Fitting a nanobody to an acidic helix and its neighbors on YtcD

A protein surface that mixes charged and nonpolar groups poses a chemical problem: a binder must cover the greasy parts without stranding the charges away from water. Our target, the putative HTH-type transcriptional regulator YtcD from Thermaceae, offers such a site, where a glutamate-rich helix lies near a phenylalanine, a tyrosine and the start of the chain. The binder is a 126-residue nanobody. All structures and binding effects here come from modeling, and none has been tested by experiment.

Target sequence: MTKNKGPSLEALLELLGQRGVYTILRSLRNGPLRFGALQQATALPPRSLSLRLKELEEFGLIRRTEHPEVPPRVDYALTPYGQGLQPALEALAAWEASLGHHPRQAP

Starting nanobody: QVQLVESGGGLVQAGGSLRLSCAVSGRTSSVKAVGWFRQAPGKEREFVAGITLLLGRTYVADSAKGRFTISRDNAKNSVYLQMDSLKPEDTALYYCAAAKGPYYFLLFYESFYDYWGQGTQVTVSS

Folding the sequences together gives this model.
Amino acid sequence: MTKNKGPSLEALLELLGQRGVYTILRSLRNGPLRFGALQQATALPPRSLSLRLKELEEFGLIRRTEHPEVPPRVDYALTPYGQGLQPALEALAAWEASLGHHPRQAP
Amino acid sequence: QVQLVESGGGLVQAGGSLRLSCAVSGRTSSVKAVGWFRQAPGKEREFVAGITLLLGRTYVADSAKGRFTISRDNAKNSVYLQMDSLKPEDTALYYCAAAKGPYYFLLFYESFYDYWGQGTQVTVSS
Repeated sequence: MTKNKGPSLEALLELLGQRGVYTILRSLRNGPLRFGALQQATALPPRSLSLRLKELEEFGLIRRTEHPEVPPRVDYALTPYGQGLQPALEALAAWEASLGHHPRQAP
Repeated sequence: QVQLVESGGGLVQAGGSLRLSCAVSGRTSSVKAVGWFRQAPGKEREFVAGITLLLGRTYVADSAKGRFTISRDNAKNSVYLQMDSLKPEDTALYYCAAAKGPYYFLLFYESFYDYWGQGTQVTVSS
């Protein structure tokens, strides 16, 4: 069960189901963001957000960059894998939006 | 630049235990994951165990599950492989390796690792 396993779709779906993960990944689609912006977007407590970001980093979907400033400036960005996931996330968003519409004409 | 020095190998009888150490030096803050690999004579090098340094998540190869444990000591910049219930087929040259990425699902790939130690010999007699 664990031998020769890379990330499975099941592991990805479990990660995506955790509070804030979808929002983090979508928020980063247009470029790097700092912790505070991600906190605003997710409404997660700082410890929860910090844990989610580490999980996303270890999964390989985001990268944390520390810039040499005083105090250090830190931002988070999608990796190429995280960018490659965006079409699937967009499809989920489109599916959700379609739940409020009937394919027949409006009033 | 990162250097890795393995130690703790030796001769041990079957059923015995050994603890391997991997001392990491140089630009240690750039190291985000450490793995142990082994190579028996005439065989390809194979993954044994790995650990991510960001969350400390571990992954142990099926051949070693339940017998080997990987751990870290951040204060000493060291990673350990505790090997229990050793068998003659565990006889091999054991290498530690370090990666600049923290990627848990890449721990078992040789190509993930950027730096390699020289290896330490483990010999398990029957």

Numbering runs sequentially along each chain and follows no antibody scheme. At the start, the binder's CDR2 loop lies against target K54, E55, E57 and E58, while CDR3 reaches target E57 through G60 and the N-terminal segment. Mutations always refer to the binder, and each step is compared with the parent sequence, the best design up to that point.

Step 1 is R57K+Y59R+F105N. In CDR2, R57 grazes target E58 and Y59 grazes target K3, N4 and K5, while F105 in CDR3 rests on target G6, P7 and F59. If these mutations are built in, the target is predicted to find the binder a looser partner. No reliable pose emerges, so new contacts cannot be read. Losing nonpolar cover at binder position 105 is one possible cause.

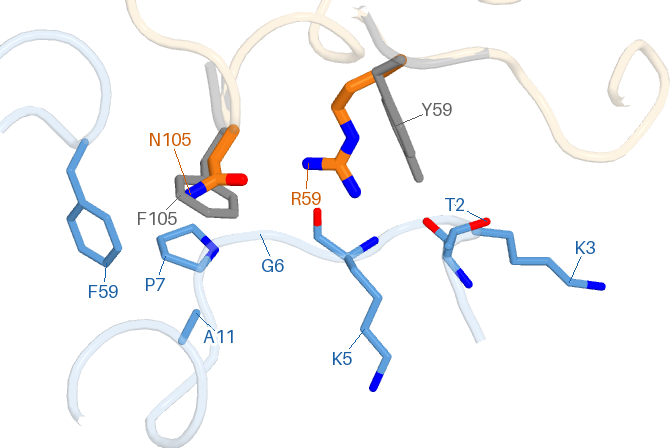
F105N and Y59R overlaid on the parent pose near target K5, G6, P7 and F59, with old side chains gray, new ones orange and target residues blue. Here and below, any dashes link polar atoms that lie close in one sampled model; the text counts only contacts that most of the models share.

Step 2 is L55Y+G56R+Y59W. Binder L55 lies against target K54, E55 and E58, and its backbone hydrogen-bonds to that E58; binder G56 skims the same glutamate, and Y59 the target's N-terminal segment. The variant's affinity is estimated to be lower than the parent's. Its placement is uncertain. All three side chains grow, so crowding is plausible.

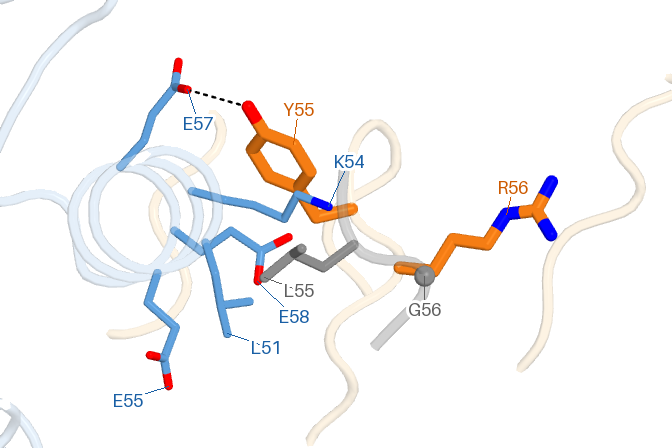
L55Y and G56R near target K54, E55 and E58.

Step 3 is F108H+Y109P, both in CDR3. F108 leans on target N4, K5 and G6, while Y109 has no lasting contact. The predicted direction for binding is downward. The model settles on no clear arrangement; histidine is more polar than phenylalanine and proline restricts the backbone, and either could matter.

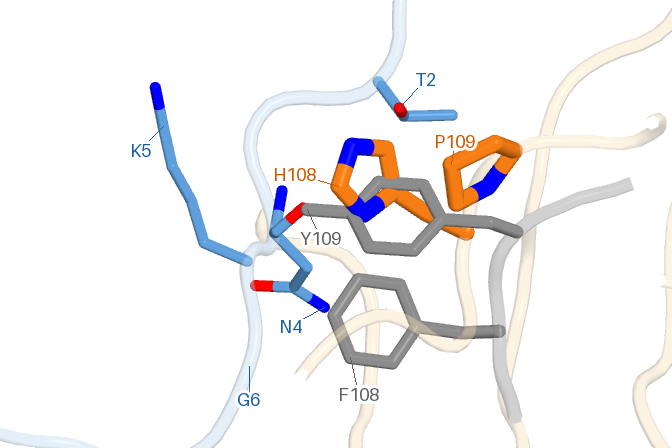
F108H and Y109P near target N4, K5 and G6.

Step 4 is L55N alone, replacing the leucine that lies across target K54, E55 and E58. The prediction flags a possible loss of affinity. The pose becomes uncertain. Asparagine is close to leucine in size but polar, which suggests that leucine usefully covers the carbon stems of these charged side chains.

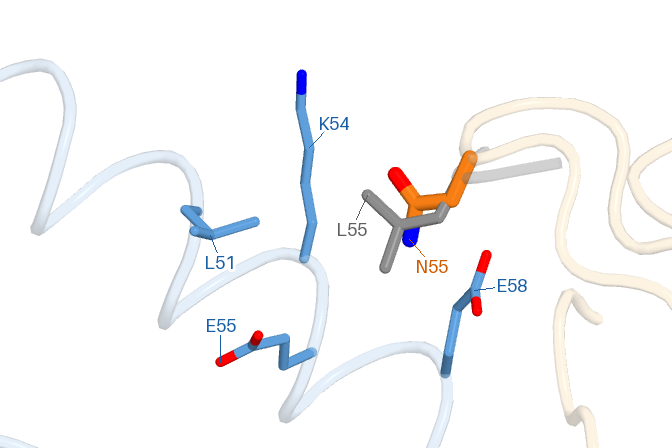
L55N overlaid on the parent pose beside target K54, E55 and E58.

Step 5 is F105G, removing the ring that rests on target G6, P7 and F59. Predicted affinity goes down. No dependable complex is modeled. Glycine offers no side chain and loosens the loop, so this position probably needs some nonpolar bulk.

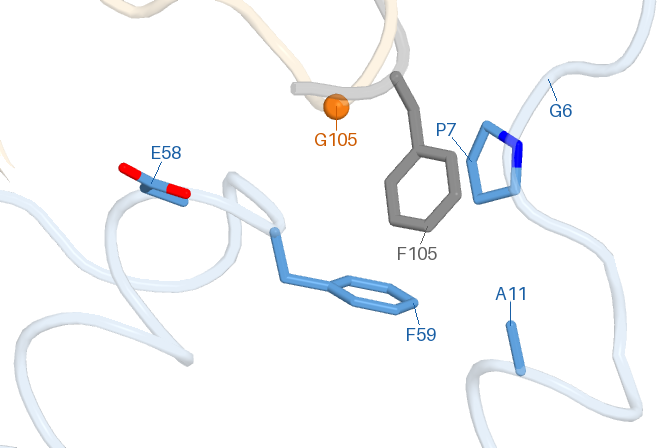
F105G overlaid on the parent pose near target G6, P7 and F59.

Step 6 is L54W+P102K+F105M. Binder L54 contacts target K54, E57 and E58, P102 touches target E57, and F105 sits on target G6, P7 and F59. Swapping in all three is expected to make a stronger binder, and this becomes the parent sequence.

The pose shifts. Binder W54 covers the same residues as the leucine, and K102 forms a salt bridge with target E57. Binder M105 lies against target F59, G60 and Y81, with a hydrogen bond between its backbone and that of F59. The charge pair and the reseated loop are both plausible contributors, but the credit belongs to the set.

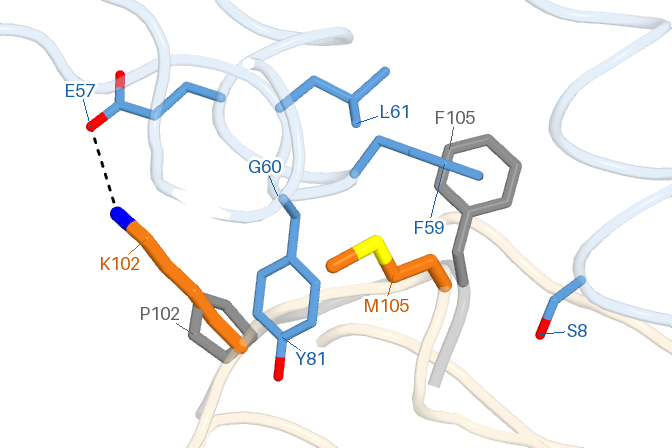
F105M and P102K, with the old binder overlaid on the new pose, near target E57, F59, G60 and Y81.

Step 7 is Y59F+Y103R+Y104F. Binder Y59 now touches target P7, and Y103 lies on target G60 and Y81. Binder Y104 contacts target E58 and F59 and is joined to E58 by a backbone-to-backbone hydrogen bond. With these mutations, the target is predicted to find a much looser partner. No trustworthy pose results. Replacing the ring at 103 with a charge is the most drastic change, though its effect is not isolated.

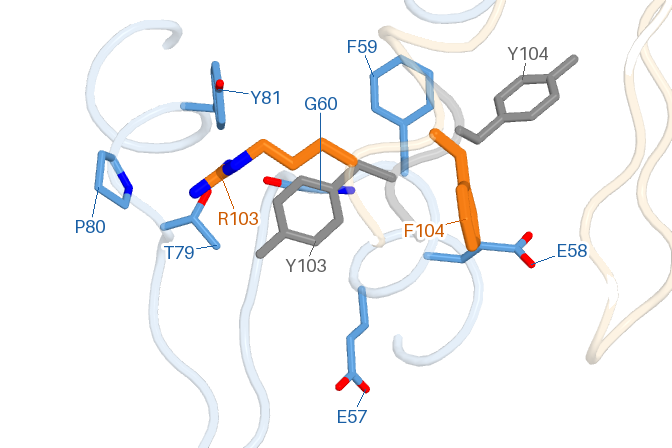
Y103R and Y104F overlaid on the parent pose near target E58, F59, G60 and Y81.

Step 8 is L55Y+F108W. Binder L55 still spans target K54, E55 and E58, and F108 now meets target P7 and S8. Affinity is estimated to be far below the parent's. The binder cannot be placed with confidence, and either larger side chain may fit poorly.

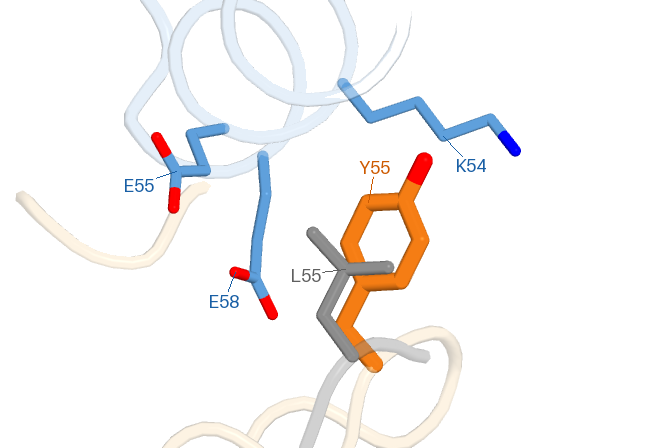
L55Y beside target K54, E55 and E58.

Step 9 is W54H+Y103F+Y109Q. Binder W54 covers target K54, E57 and E58, Y103 meets target G60 and Y81, and Y109 just brushes target S8. The computed trend in binding is steeply downward. With the pose unresolved, we cannot tell whether the smaller ring at 54, the missing hydroxyl at 103 or the glutamine is responsible.

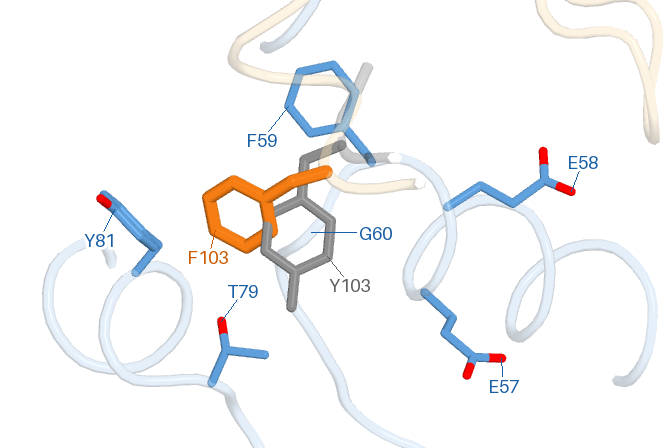
Y103F near target G60, T79 and Y81.

Step 10 is Y104R+Y109R. Binder Y104 touches target E58 and F59 and bonds to the E58 backbone, while Y109 only skims target S8. The prediction flags a possible gain in affinity, and both mutations enter the parent sequence.

Binder R104 keeps the backbone bond and the contact with target F59; R109 has no steady partner. Elsewhere, binder Y59 gains a hydrogen bond to the backbone of target G6, and binder L106 reaches target Y81. Neither arginine forms a salt bridge, so their own contacts do not explain the result, although positive charge may suit this acidic region.

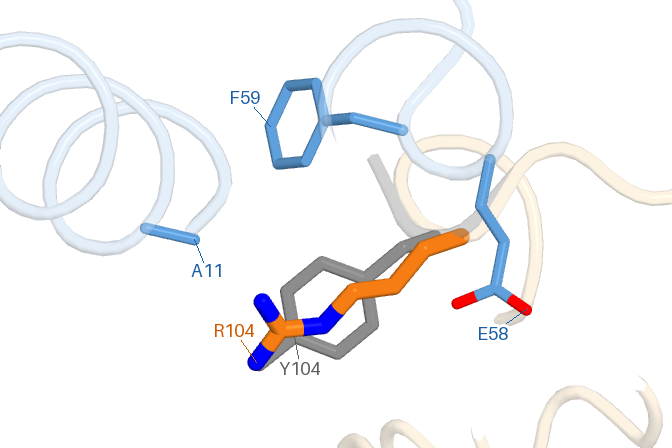
Y104R near target A11, E58 and F59.

Step 11 is L55R+R104T+F108S. Binder L55 lies across target K54, E55 and E58, R104 holds the target's E58 backbone and touches its F59, and F108 is here against target N4, K5 and G6. Predicted affinity falls sharply.

Binder R55 makes a salt bridge with target E58, but sits near the like charge of target K54 and lacks the leucine's backbone hydrogen bond. Binder T104 keeps its backbone bond, S108 scarcely reaches target P7 and S8, and binder T52 and W54 lose some packing. The new salt bridge apparently cannot pay for the repulsion and lost cover.

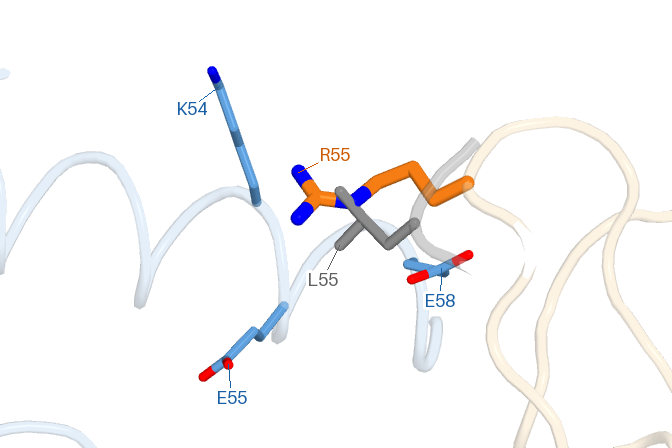
L55R beside target K54, E55 and E58.

Step 12 is T52S+R57K+M105F. Binder T52 touches and hydrogen-bonds to target E58, R57 now forms a salt bridge with target E55, and M105 lies on target F59, G60 and Y81. These swaps are expected to leave a much weaker binder. No convincing pose is found. Each looks conservative, yet a missing methyl, a shorter cation or a rigid ring could disturb a close fit.

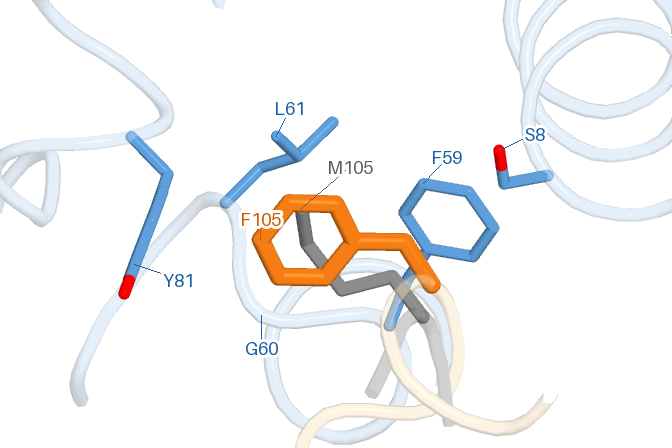
M105F near target F59, G60 and Y81.

Step 13 is Y59F+M105F+F108I. Binder Y59 touches target G6 and P7 and bonds to the G6 backbone, M105 covers target F59, G60 and Y81, and F108 meets target N4, K5 and G6. Built this way, the binder is predicted to be a far looser partner.

The new ring at 59 contacts target P7, S8 and A11, without the hydrogen bond. Binder F105 reproduces the methionine's contacts, I108 touches target G6 and P7, and L106 leaves target Y81. These modest differences do not readily explain so large a drop.

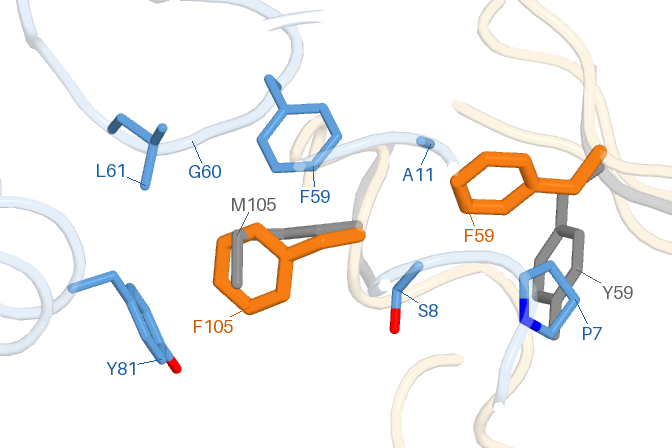
M105F and Y59F near target P7, S8, A11, F59 and Y81.

Step 14 is Y59L alone, replacing the tyrosine that touches target G6 and P7 and bonds to the G6 backbone. Affinity is estimated to be far higher than the parent's, and the mutation is carried forward.

Binder L59 nestles against target P7 and S8. Framework residue F47 also reaches that proline, and the backbone of binder M105 hydrogen-bonds to target S8. The gain comes even though the tyrosine's hydrogen bond disappears and binder D62 approaches the like-charged target E10. A compact aliphatic side chain probably lets the start of this target helix sit more snugly.

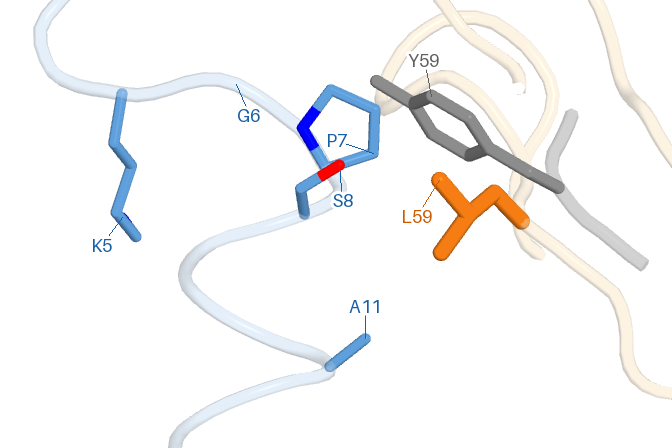
Y59L near target G6, P7 and S8.

Step 15 is K102E, at the lysine paired with target E57. The predicted direction for binding is sharply downward. The pose is no longer well defined. Charge reversal would turn attraction into repulsion, so this single mutation supports a role for the salt bridge.

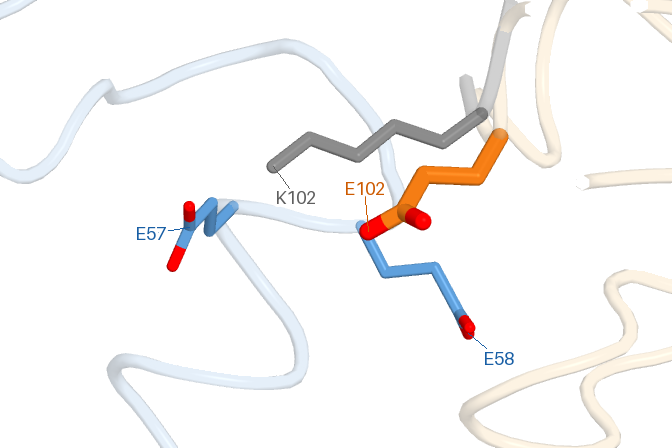
K102E overlaid on the parent pose near target E57 and E58.

Step 16 is W54F+R57Q+K102Y. Binder W54 covers target K54, E57 and E58, while R57 and K102 pair with target E55 and E57, respectively. The prediction flags a possible large loss of affinity. No firm placement emerges. Removing both cations that face the acidic helix is a likely cause, and the smaller ring may contribute.

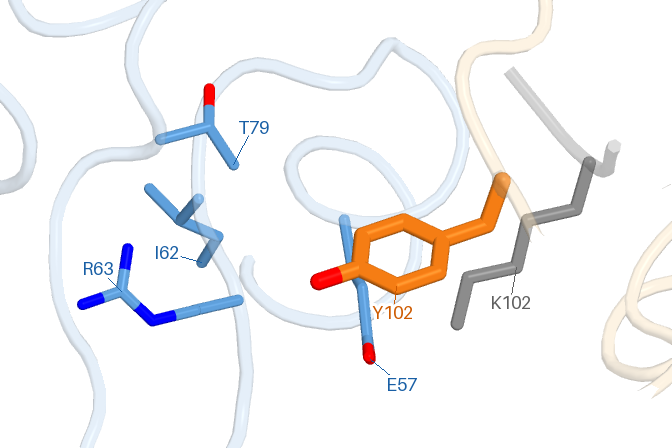
K102Y near target E57, R63 and T79.

Step 17 is L55P+K102R+R104K. Binder L55 and R104 both bond to target E58 through their backbones, and K102 pairs with target E57. Predicted affinity drops steeply. The arrangement is uncertain. The charges are preserved, but proline lacks a backbone NH and may distort CDR2, making it a reasonable suspect among the three.

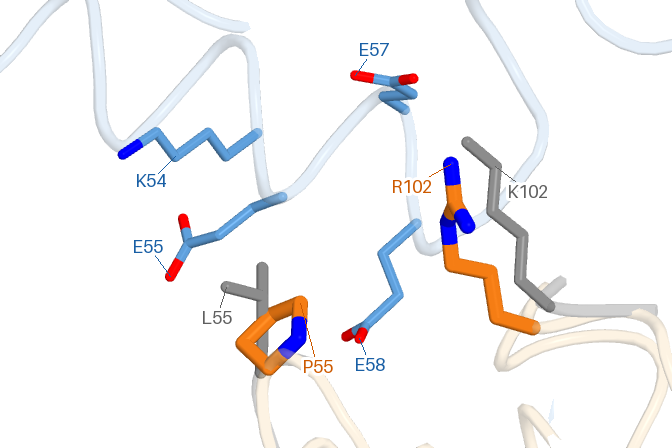
L55P and K102R overlaid on the parent pose near target K54, E55, E57 and E58.

Step 18 is T52D, at the threonine that touches and hydrogen-bonds to target E58. This swap is expected to leave a much weaker binder. No credible pose remains, probably because a hydrogen-bond donor gives way to a carboxylate facing another carboxylate.

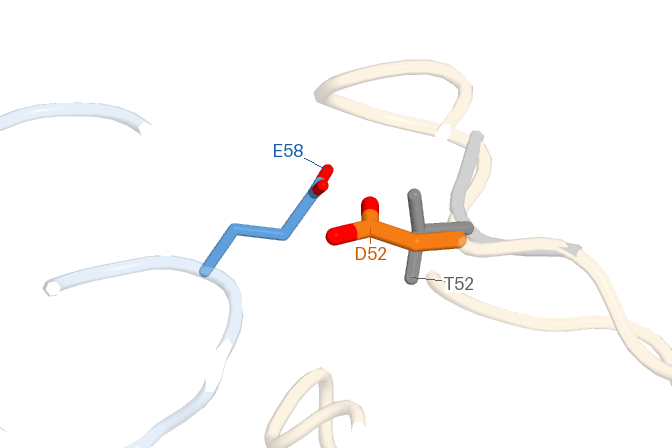
T52D overlaid on the parent pose beside target E58.

The best design overall comes from step 14 and carries L54W+Y59L+P102K+Y104R+F105M+Y109R. Its interface is modeled with confidence, and it is predicted to bind far better than the starting nanobody.

Final nanobody: QVQLVESGGGLVQAGGSLRLSCAVSGRTSSVKAVGWFRQAPGKEREFVAGITLWLGRTLVADSAKGRFTISRDNAKNSVYLQMDSLKPEDTALYYCAAAKGKYRMLLFRESFYDYWGQGTQVTVSS

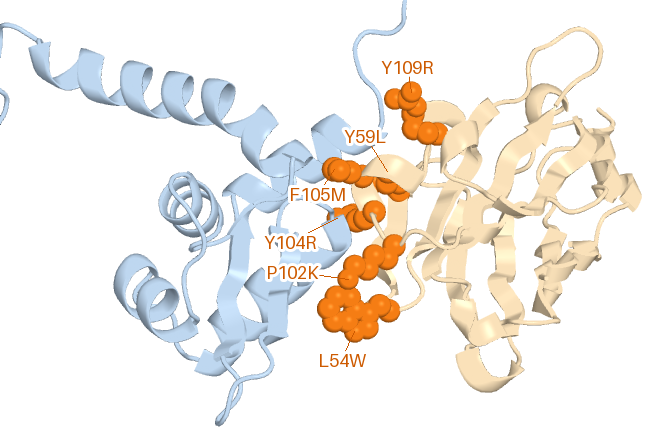
The final complex, with the target pale blue, the binder pale orange and side chains that differ from the start as orange spheres.

The predictions favor a binder that meets the acidic helix with both polar partners and nonpolar cover. Target E58 is the hub, held by the small hydrogen-bond donor T52 and the backbones of L55 and R104. Binder W54 and L55 cover the stems of the helix's charged side chains, while R57 and K102 supply cations for target E55 and E57. Beyond the helix, binder Y103 and the flexible, nonpolar M105 cover target G60 and Y81. Around target P7, the models prefer a compact leucine at binder position 59, supported by F47 and F108, and framework K65 pairs with target E10.

The predictions argue against acids at binder positions 52 and 102, asparagine at 55 and glycine at 105. Every variant that replaces L55 or F108, or restores phenylalanine at 105, also fares worse, though mostly alongside other mutations. Of the retained changes only Y59L is tested alone, so the others are best kept in the groups in which they arrive.